The target is Holliday junction resolvase.

Target sequence: MRTVRFTVPGPPKGKARARTVRTRGGQTFSYTPEGTVLYENLIKISFSQTGERPFRAEEYLRVTIMAYYPVPKSTSKKKATEMVAGYIRPAKKPDIDNVIKSILDALNGVAYHDDTQVIAVTAEKRYGAEARVEVEISEI

Starting antibody Fv, numbered sequentially along each chain: VH: QVQLVQSGAEVKKPGASVKVSCKASGYTFTYYPIHWVRQAPGQGLEWMGYIYAYLGYIKYNEKFKGKATMTSDTSASTAYMELSSLRSDDTAVYYCARDESFDFDFDYWGQGTTVTVSS VL: DIVMTQSPSTLSASVGDRVTITCKASQSIDDDLAWYQQKPGKAPKLLISDADDLESGVPSRFSGSGSGTEFTLTISSLQPDDFATYFCQQYVEPPVTFGQGTKLEIK

Predicted starting complex, target first:
Amino acid sequence: MRTVRFTVPGPPKGKARARTVRTRGGQTFSYTPEGTVLYENLIKISFSQTGERPFRAEEYLRVTIMAYYPVPKSTSKKKATEMVAGYIRPAKKPDIDNVIKSILDALNGVAYHDDTQVIAVTAEKRYGAEARVEVEISEI
Amino acid sequence: QVQLVQSGAEVKKPGASVKVSCKASGYTFTYYPIHWVRQAPGQGLEWMGYIYAYLGYIKYNEKFKGKATMTSDTSASTAYMELSSLRSDDTAVYYCARDESFDFDFDYWGQGTTVTVSS
Amino acid sequence: DIVMTQSPSTLSASVGDRVTITCKASQSIDDDLAWYQQKPGKAPKLLISDADDLESGVPSRFSGSGSGTEFTLTISSLQPDDFATYFCQQYVEPPVTFGQGTKLEIK
Repeated sequence: MRTVRFTVPGPPKGKARARTVRTRGGQTFSYTPEGTVLYENLIKISFSQTGERPFRAEEYLRVTIMAYYPVPKSTSKKKATEMVAGYIRPAKKPDIDNVIKSILDALNGVAYHDDTQVIAVTAEKRYGAEARVEVEISEI
Repeated sequence: QVQLVQSGAEVKKPGASVKVSCKASGYTFTYYPIHWVRQAPGQGLEWMGYIYAYLGYIKYNEKFKGKATMTSDTSASTAYMELSSLRSDDTAVYYCARDESFDFDFDYWGQGTTVTVSS
Repeated sequence: DIVMTQSPSTLSASVGDRVTITCKASQSIDDDLAWYQQKPGKAPKLLISDADDLESGVPSRFSGSGSGTEFTLTISSLQPDDFATYFCQQYVEPPVTFGQGTKLEIK
């Protein structure tokens, strides 16, 4: 049973919708914001640095995501301790479904052929002393 | 505590170069982009670009291509910006700033480095 | 490049006054707008992100509003610590750009 684990450093980020921009000539076009591109590339590199081969197209996959949100900088020591210990959870953006989407979409063609292979997802939001997203991909 | 500490003030003659440093502490340096922003005397703020050491990405505002060179030393948790062929209109305070979450708003700033170019 | 225009350039007010600073974008930036406070000789300090989201530790007398092309920063009751220069910034696309600043002076 194959399992690959890796960490995406930095604060969890959701996938932004493509933006529509109107040019001086009145035309519109859509693009992906640069911050989203940076985060997608960060996810891809984080997997690639494991040295693990992609999962095969026939494999059924389970993905587990633990999103560690940063503790706000003006938080009391008592509250910060409770946050990191899990007694206080991040009821704030990005929403967990957006984090799931950013992780799964970025790994298309990198960790697996297509995210349609992912048949089970477990994800949680927590506060962490250092913000990060921990990802585990397992063959079922 | 997150902290960005910049190198000290510099006085230079036209045509010289200067290299400003920005040492990060209180977080993993490579995990966040470092941006550079300048402020000329009595003027507003101008974004110069960023370096993202984890991916090895560097982006310049087109206005500063050829003027500014951004580098980093990951082992020292330090970002650098070098300004070449200095002119009097390069006189400004230069700030490094941390990108909050790849959104290009800046939650932590260095104290600023004053670069004065005078003959 | 997206041009950010602030008004007024200078504002004189007394402690306890309610003040409003306006920022206009040359094109829609949705709500990707930040407000910064800068005191003489100091780096800017992030006050508000996403047009109306107050940063942790910033006093509740500060508030932001707006979307699209017009935005306001409001200080409901000025304190002595609030006399500073204020900047807006768009971050919808690089190059990210700042307004020219509004200097808030004691009357």

All structures and binding outcomes here are a computer model's predictions, not measurements.

## Mutant 1

Q: What do heavy-chain Y32D and F102L do together?

A: The predicted effect is neutral, so the starting design remains the incumbent. Asp32 loses the tyrosine's contact with target Pro11. Leu102 keeps target Lys13, Leu38 and Tyr39 but gives up Gly35 and Leu42. New packing by CDR-H2 on target Leu38 and Ile45 may compensate.

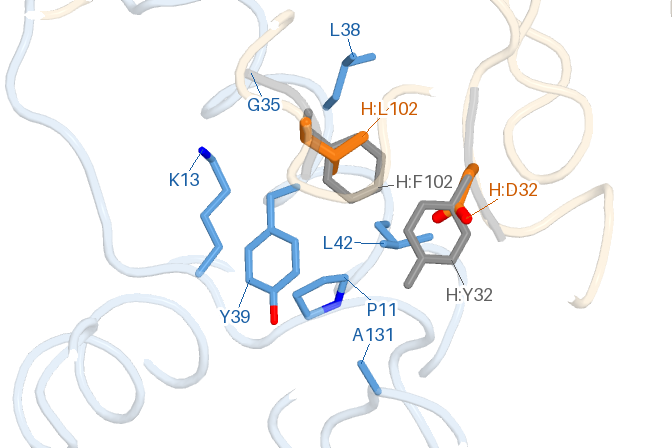
Heavy-chain F102L and Y32D, with old side chains gray, new ones orange, and target residues, including Pro11, Lys13 and Leu38, blue. Throughout, dashed lines are the polar contacts of just the one model drawn; only those that persist from model to model count as bonds in the text.

## Mutant 2

Q: How does heavy-chain Y57K, in CDR-H2, fare?

A: It ranks higher and becomes the incumbent. Tyr57 lies against target Leu38 and hydrogen-bonds to Asn41, whereas Lys57 forms a salt bridge with target Glu34, taking over from heavy-chain Lys59. Extra positive charge near this acidic residue plausibly helps.

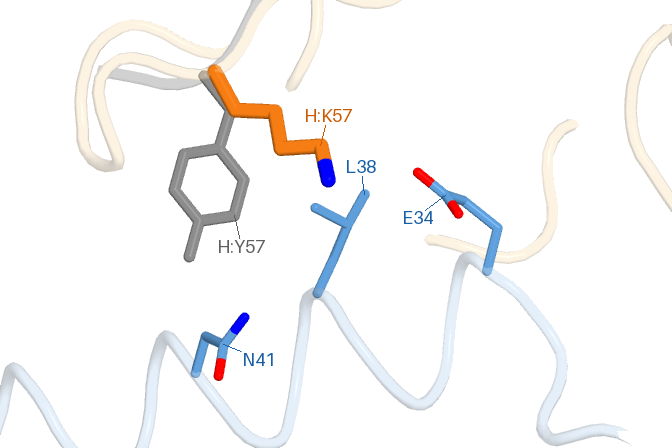
Heavy-chain Y57K with target Glu34, Leu38 and Asn41.

## Mutant 3

Q: What follows from heavy-chain Y32I plus Y108D?

A: The predicted effect is negative, and both are dropped. Ile32 retains target Pro11 but loses Gly10, while Asp108 trades packing against target Lys73 for a salt bridge. Heavy-chain Phe104 also leaves target Leu38. The charge pair may not repay the lost aromatic packing, though neither replacement is tested alone.

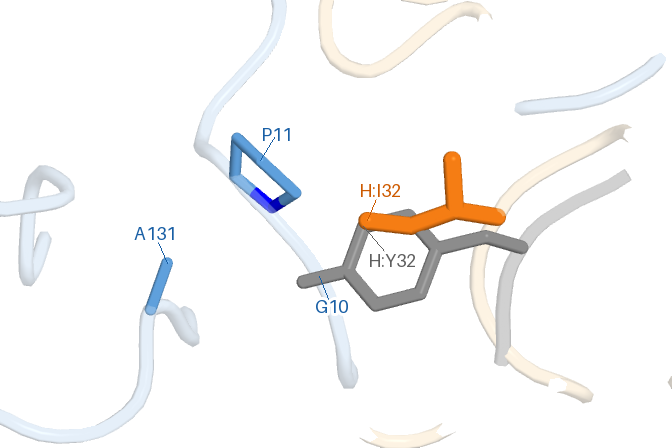
Heavy-chain Y32I with target Gly10, Pro11 and Ala131.

## Mutant 4

Q: Where does heavy-chain I34M with Y54Q rank?

A: Higher, and both are carried forward. Position 34 has no stable target contact before or after. Gln54 keeps target Pro9 but loses the tyrosine's Leu42 packing and Gln49 hydrogen bond, while heavy-chain Tyr52 and Leu55 pick up target Leu42. The loops may settle better, but the credit cannot be divided between the replacements.

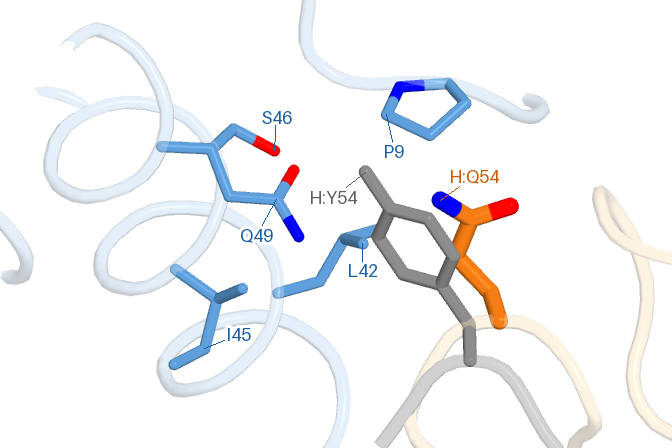
Heavy-chain Y54Q with target Pro9, Leu42 and Gln49.

## Mutant 5

Q: What is the effect of heavy-chain Y52V?

A: The predicted effect is strongly negative, so Tyr52 stays. Its ring spans target Leu38 and Leu42, whereas valine reaches only Leu38. Other heavy-chain contacts with target Pro9, Gly10 and Pro11 also disappear, suggesting that the large ring helps position neighboring loops.

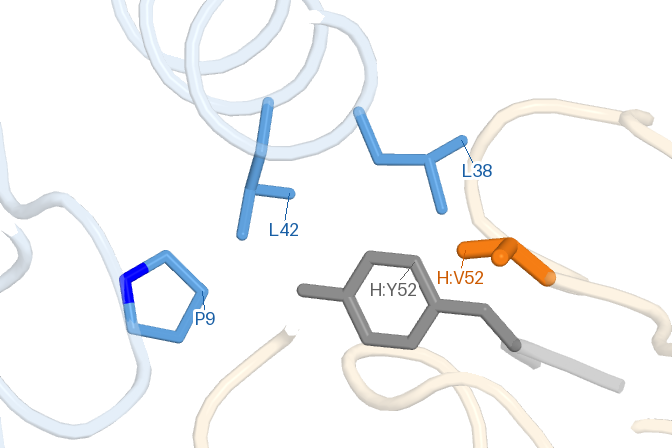
Heavy-chain Y52V with target Pro9, Leu38 and Leu42.

## Mutant 6

Q: How do heavy-chain E100I and D103W, in CDR-H3, compare with the incumbent?

A: This mutant ranks far lower and is discarded. Ile100 loses a faint contact with target Pro11, and Trp103 merely brushes target Lys13, where aspartate forms a salt bridge. Removing two negative charges near that lysine is a likely cost, although their separate effects are unknown.

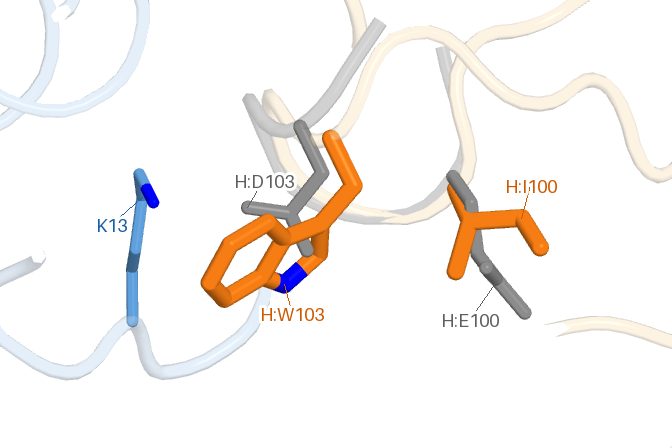
Heavy-chain D103W and E100I with target Lys13.

## Mutant 7

Q: What happens with light-chain V92I, in CDR-L3?

A: The ranking hardly moves, and the incumbent stands. Both side chains rest against target Arg19, so the extra carbon appears to add little.

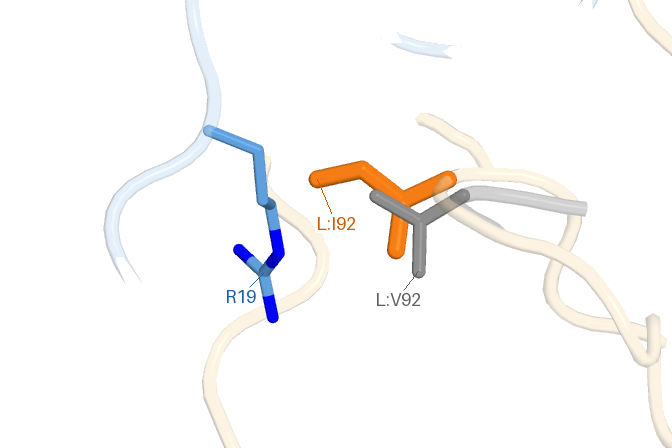
Light-chain V92I with target Arg19.

## Mutant 8

Q: How does heavy-chain S101K fare?

A: It ranks far lower, so serine is retained. Ser101 fits against target Pro11, while lysine loses that contact and only grazes target Lys13. A long, positive side chain probably suits neither the available space nor the nearby like charge.

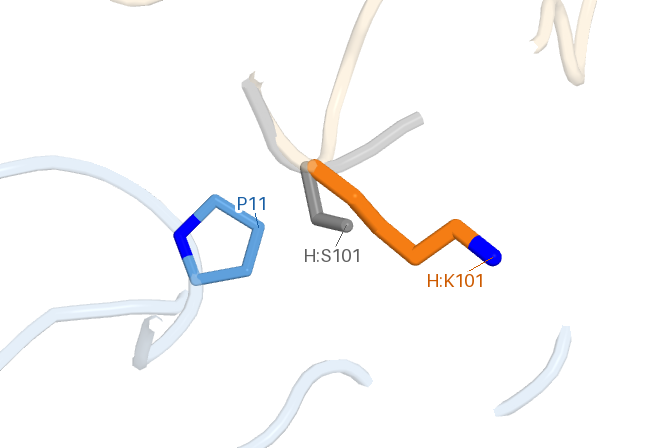
Heavy-chain S101K with target Pro11.

## Mutant 9

Q: What does light-chain V92T do?

A: The predicted effect is neutral, and valine stays. Packing against target Arg19 gives way to glancing contacts with target Arg19 and Tyr31. As with isoleucine, the result suggests that the exact fit here matters little.

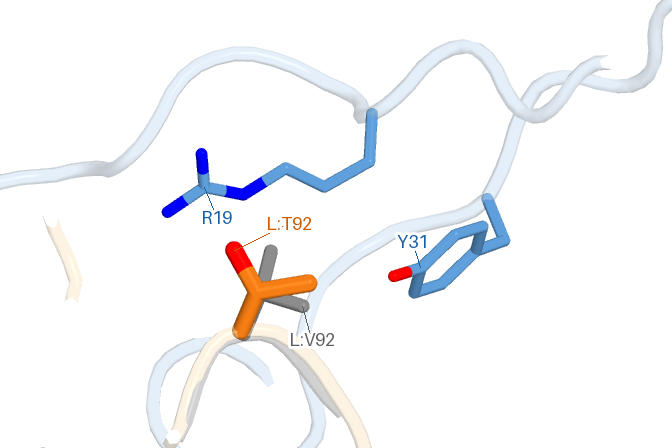
Light-chain V92T with target Arg19 and Tyr31.

## Mutant 10

Q: What comes of heavy-chain P33I, in CDR-H1?

A: The predicted effect is positive, giving a new incumbent. Proline and isoleucine both just skim target Leu38. Heavy-chain Phe104 gains contact with that leucine as Tyr52 and Phe102 lose it, and Tyr52 also leaves target Leu42. These contacts do not readily explain the gain.

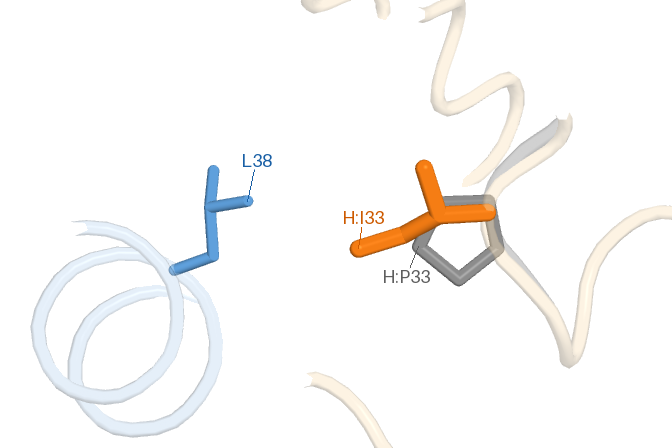
Heavy-chain P33I with target Leu38.

## Mutant 11

Q: Where does heavy-chain Y31S with Q54A rank?

A: About level with the incumbent, which is kept. Ser31 has only faint contacts where tyrosine covers target Pro9, Gly10 and Glu130. Ala54 leaves target Pro9 and scarcely reaches Leu42. The packing of the two larger side chains seems dispensable.

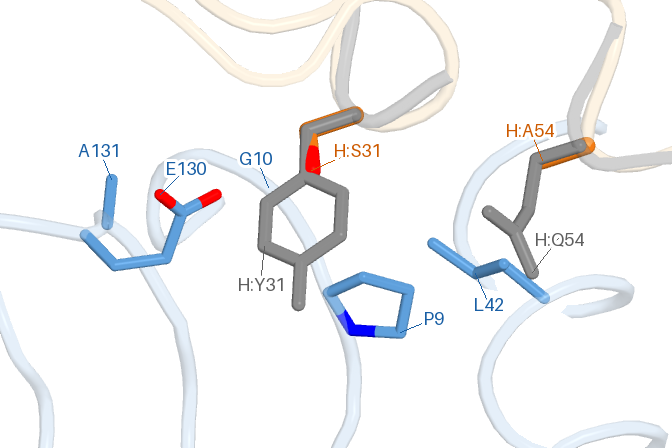
Heavy-chain Y31S and Q54A with target Pro9, Gly10, Leu42 and Glu130.

## Mutant 12

Q: What do heavy-chain I33L and light-chain D50G do together?

A: Their predicted effect is strongly negative, and neither is kept. Leu33 packs more fully against target Leu38, while Gly50 loses a marginal contact with target Lys93. Heavy-chain Ser101 and Phe102 both leave target Pro11, and Phe102 also loses target Leu42. A displaced CDR-H3 could explain the drop, and either replacement might cause it.

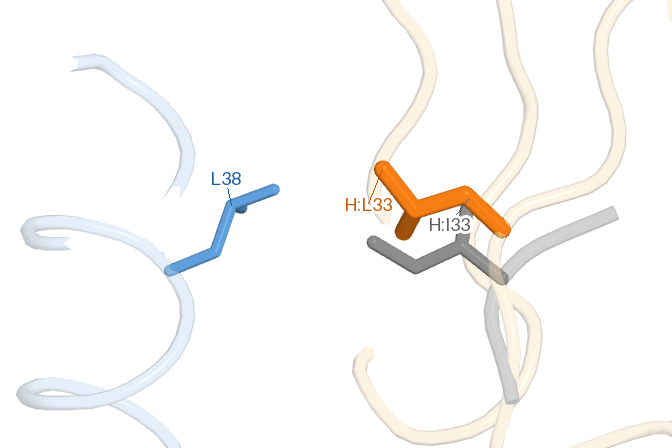
Heavy-chain I33L with target Leu38.

## Mutant 13

Q: How does heavy-chain Y31N compare with the incumbent?

A: It ranks about the same and is not adopted. Asparagine preserves the contacts with target Pro9 and Gly10 and exchanges packing against Glu130 for a hydrogen bond, apparently an even trade.

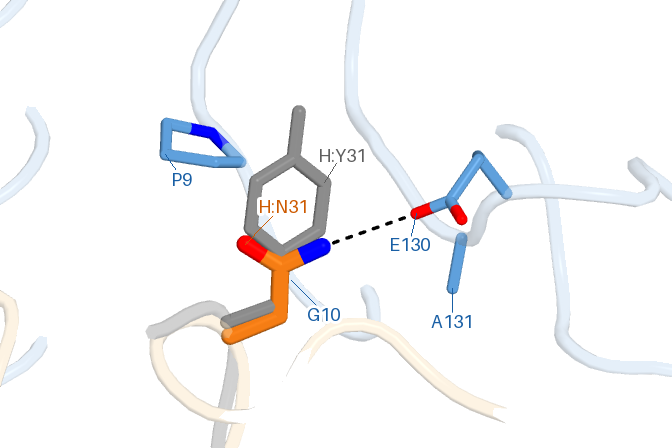
Heavy-chain Y31N with target Pro9, Gly10 and Glu130.

## Mutant 14

Q: What happens with heavy-chain Y31A?

A: The predicted effect is neutral, leaving the incumbent in place. Alanine sheds the packing against target Pro9, Gly10 and Glu130, and only brushes Gly10 and Pro11. Together with serine and asparagine, it suggests that a position can touch the target without contributing much.

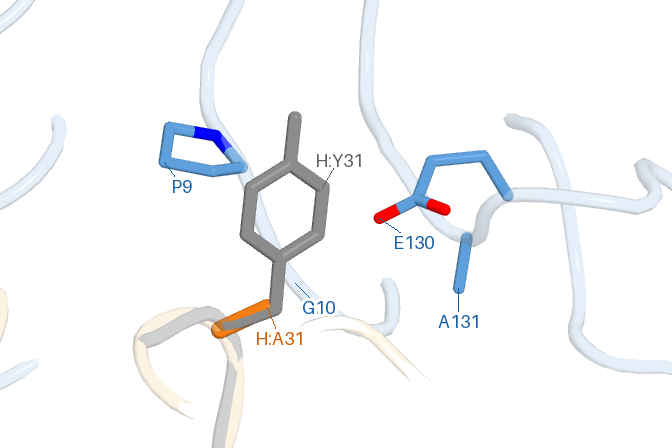
Heavy-chain Y31A with target Pro9, Gly10 and Glu130.

## Mutant 15

Q: What is the effect of heavy-chain F104V?

A: The mutant ranks lower, so Phe104 stays. Its ring lies against target Glu34 and Leu38, whereas valine makes no lasting contact. Heavy-chain Phe102 also loses target Leu42. Valine is probably too short to reach the helix.

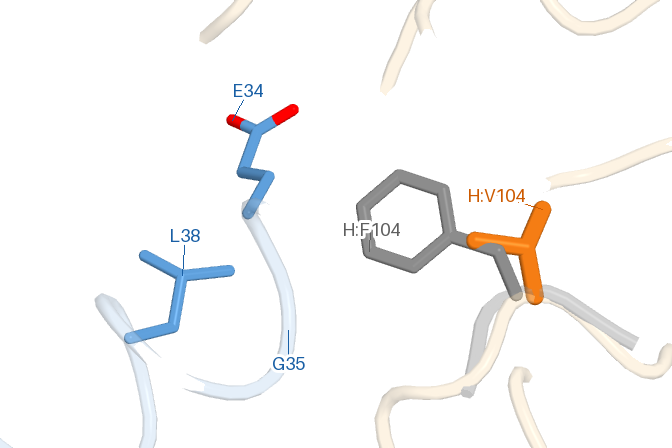
Heavy-chain F104V with target Glu34, Gly35 and Leu38.

## What the predictions favor

The best design carries heavy-chain P33I, I34M, Y54Q and Y57K. It ranks far higher than the start, and its interface is predicted with confidence.

Final sequence: VH: QVQLVQSGAEVKKPGASVKVSCKASGYTFTYYIMHWVRQAPGQGLEWMGYIYAQLGKIKYNEKFKGKATMTSDTSASTAYMELSSLRSDDTAVYYCARDESFDFDFDYWGQGTTVTVSS VL: DIVMTQSPSTLSASVGDRVTITCKASQSIDDDLAWYQQKPGKAPKLLISDADDLESGVPSRFSGSGSGTEFTLTISSLQPDDFATYFCQQYVEPPVTFGQGTKLEIK

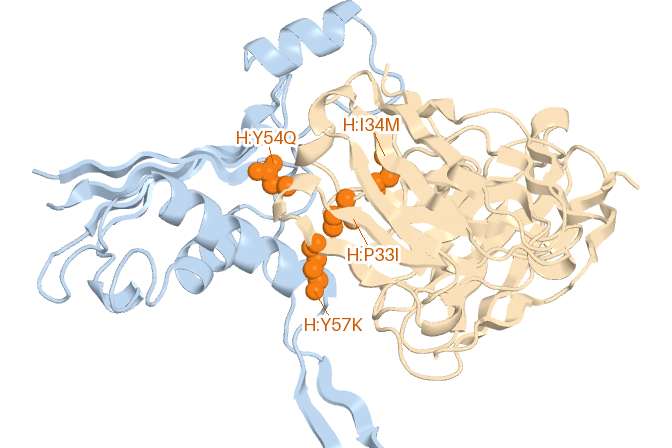
The final complex, with the target pale blue, the binder pale orange and side chains that differ from the start as orange spheres.

The predictions favor a binder that covers the target helix from Glu34 to Leu42 and the loop around Pro11. Heavy-chain Tyr50, Leu55, Phe102 and Phe104 supply aromatic and hydrophobic packing, with small Ser101 against target Pro11. Heavy-chain Tyr52 is preferred over valine, even though its direct packing is absent from the final design. Heavy-chain Ile33 and the pair Met34 and Gln54 are also favored, for less evident reasons.

Complementary charges surround this patch. Heavy-chain Asp103 meets target Lys13, and light-chain Asp30 and Glu93 meet target Arg19. Lysine is favored at heavy-chain 57, although in the final model it rests on target Leu38 while heavy-chain Lys59 bridges to target Glu34.

Heavy-chain 31 and light-chain 92 tolerate every replacement tried. In the heavy chain, the predictions argue against shrinking Tyr52 or Phe104 to valine, placing lysine at 101, or making both Glu100 and Asp103 hydrophobic. They also disfavor heavy-chain Y32I with Y108D, and heavy-chain I33L with light-chain D50G, even though each pair creates a new interaction.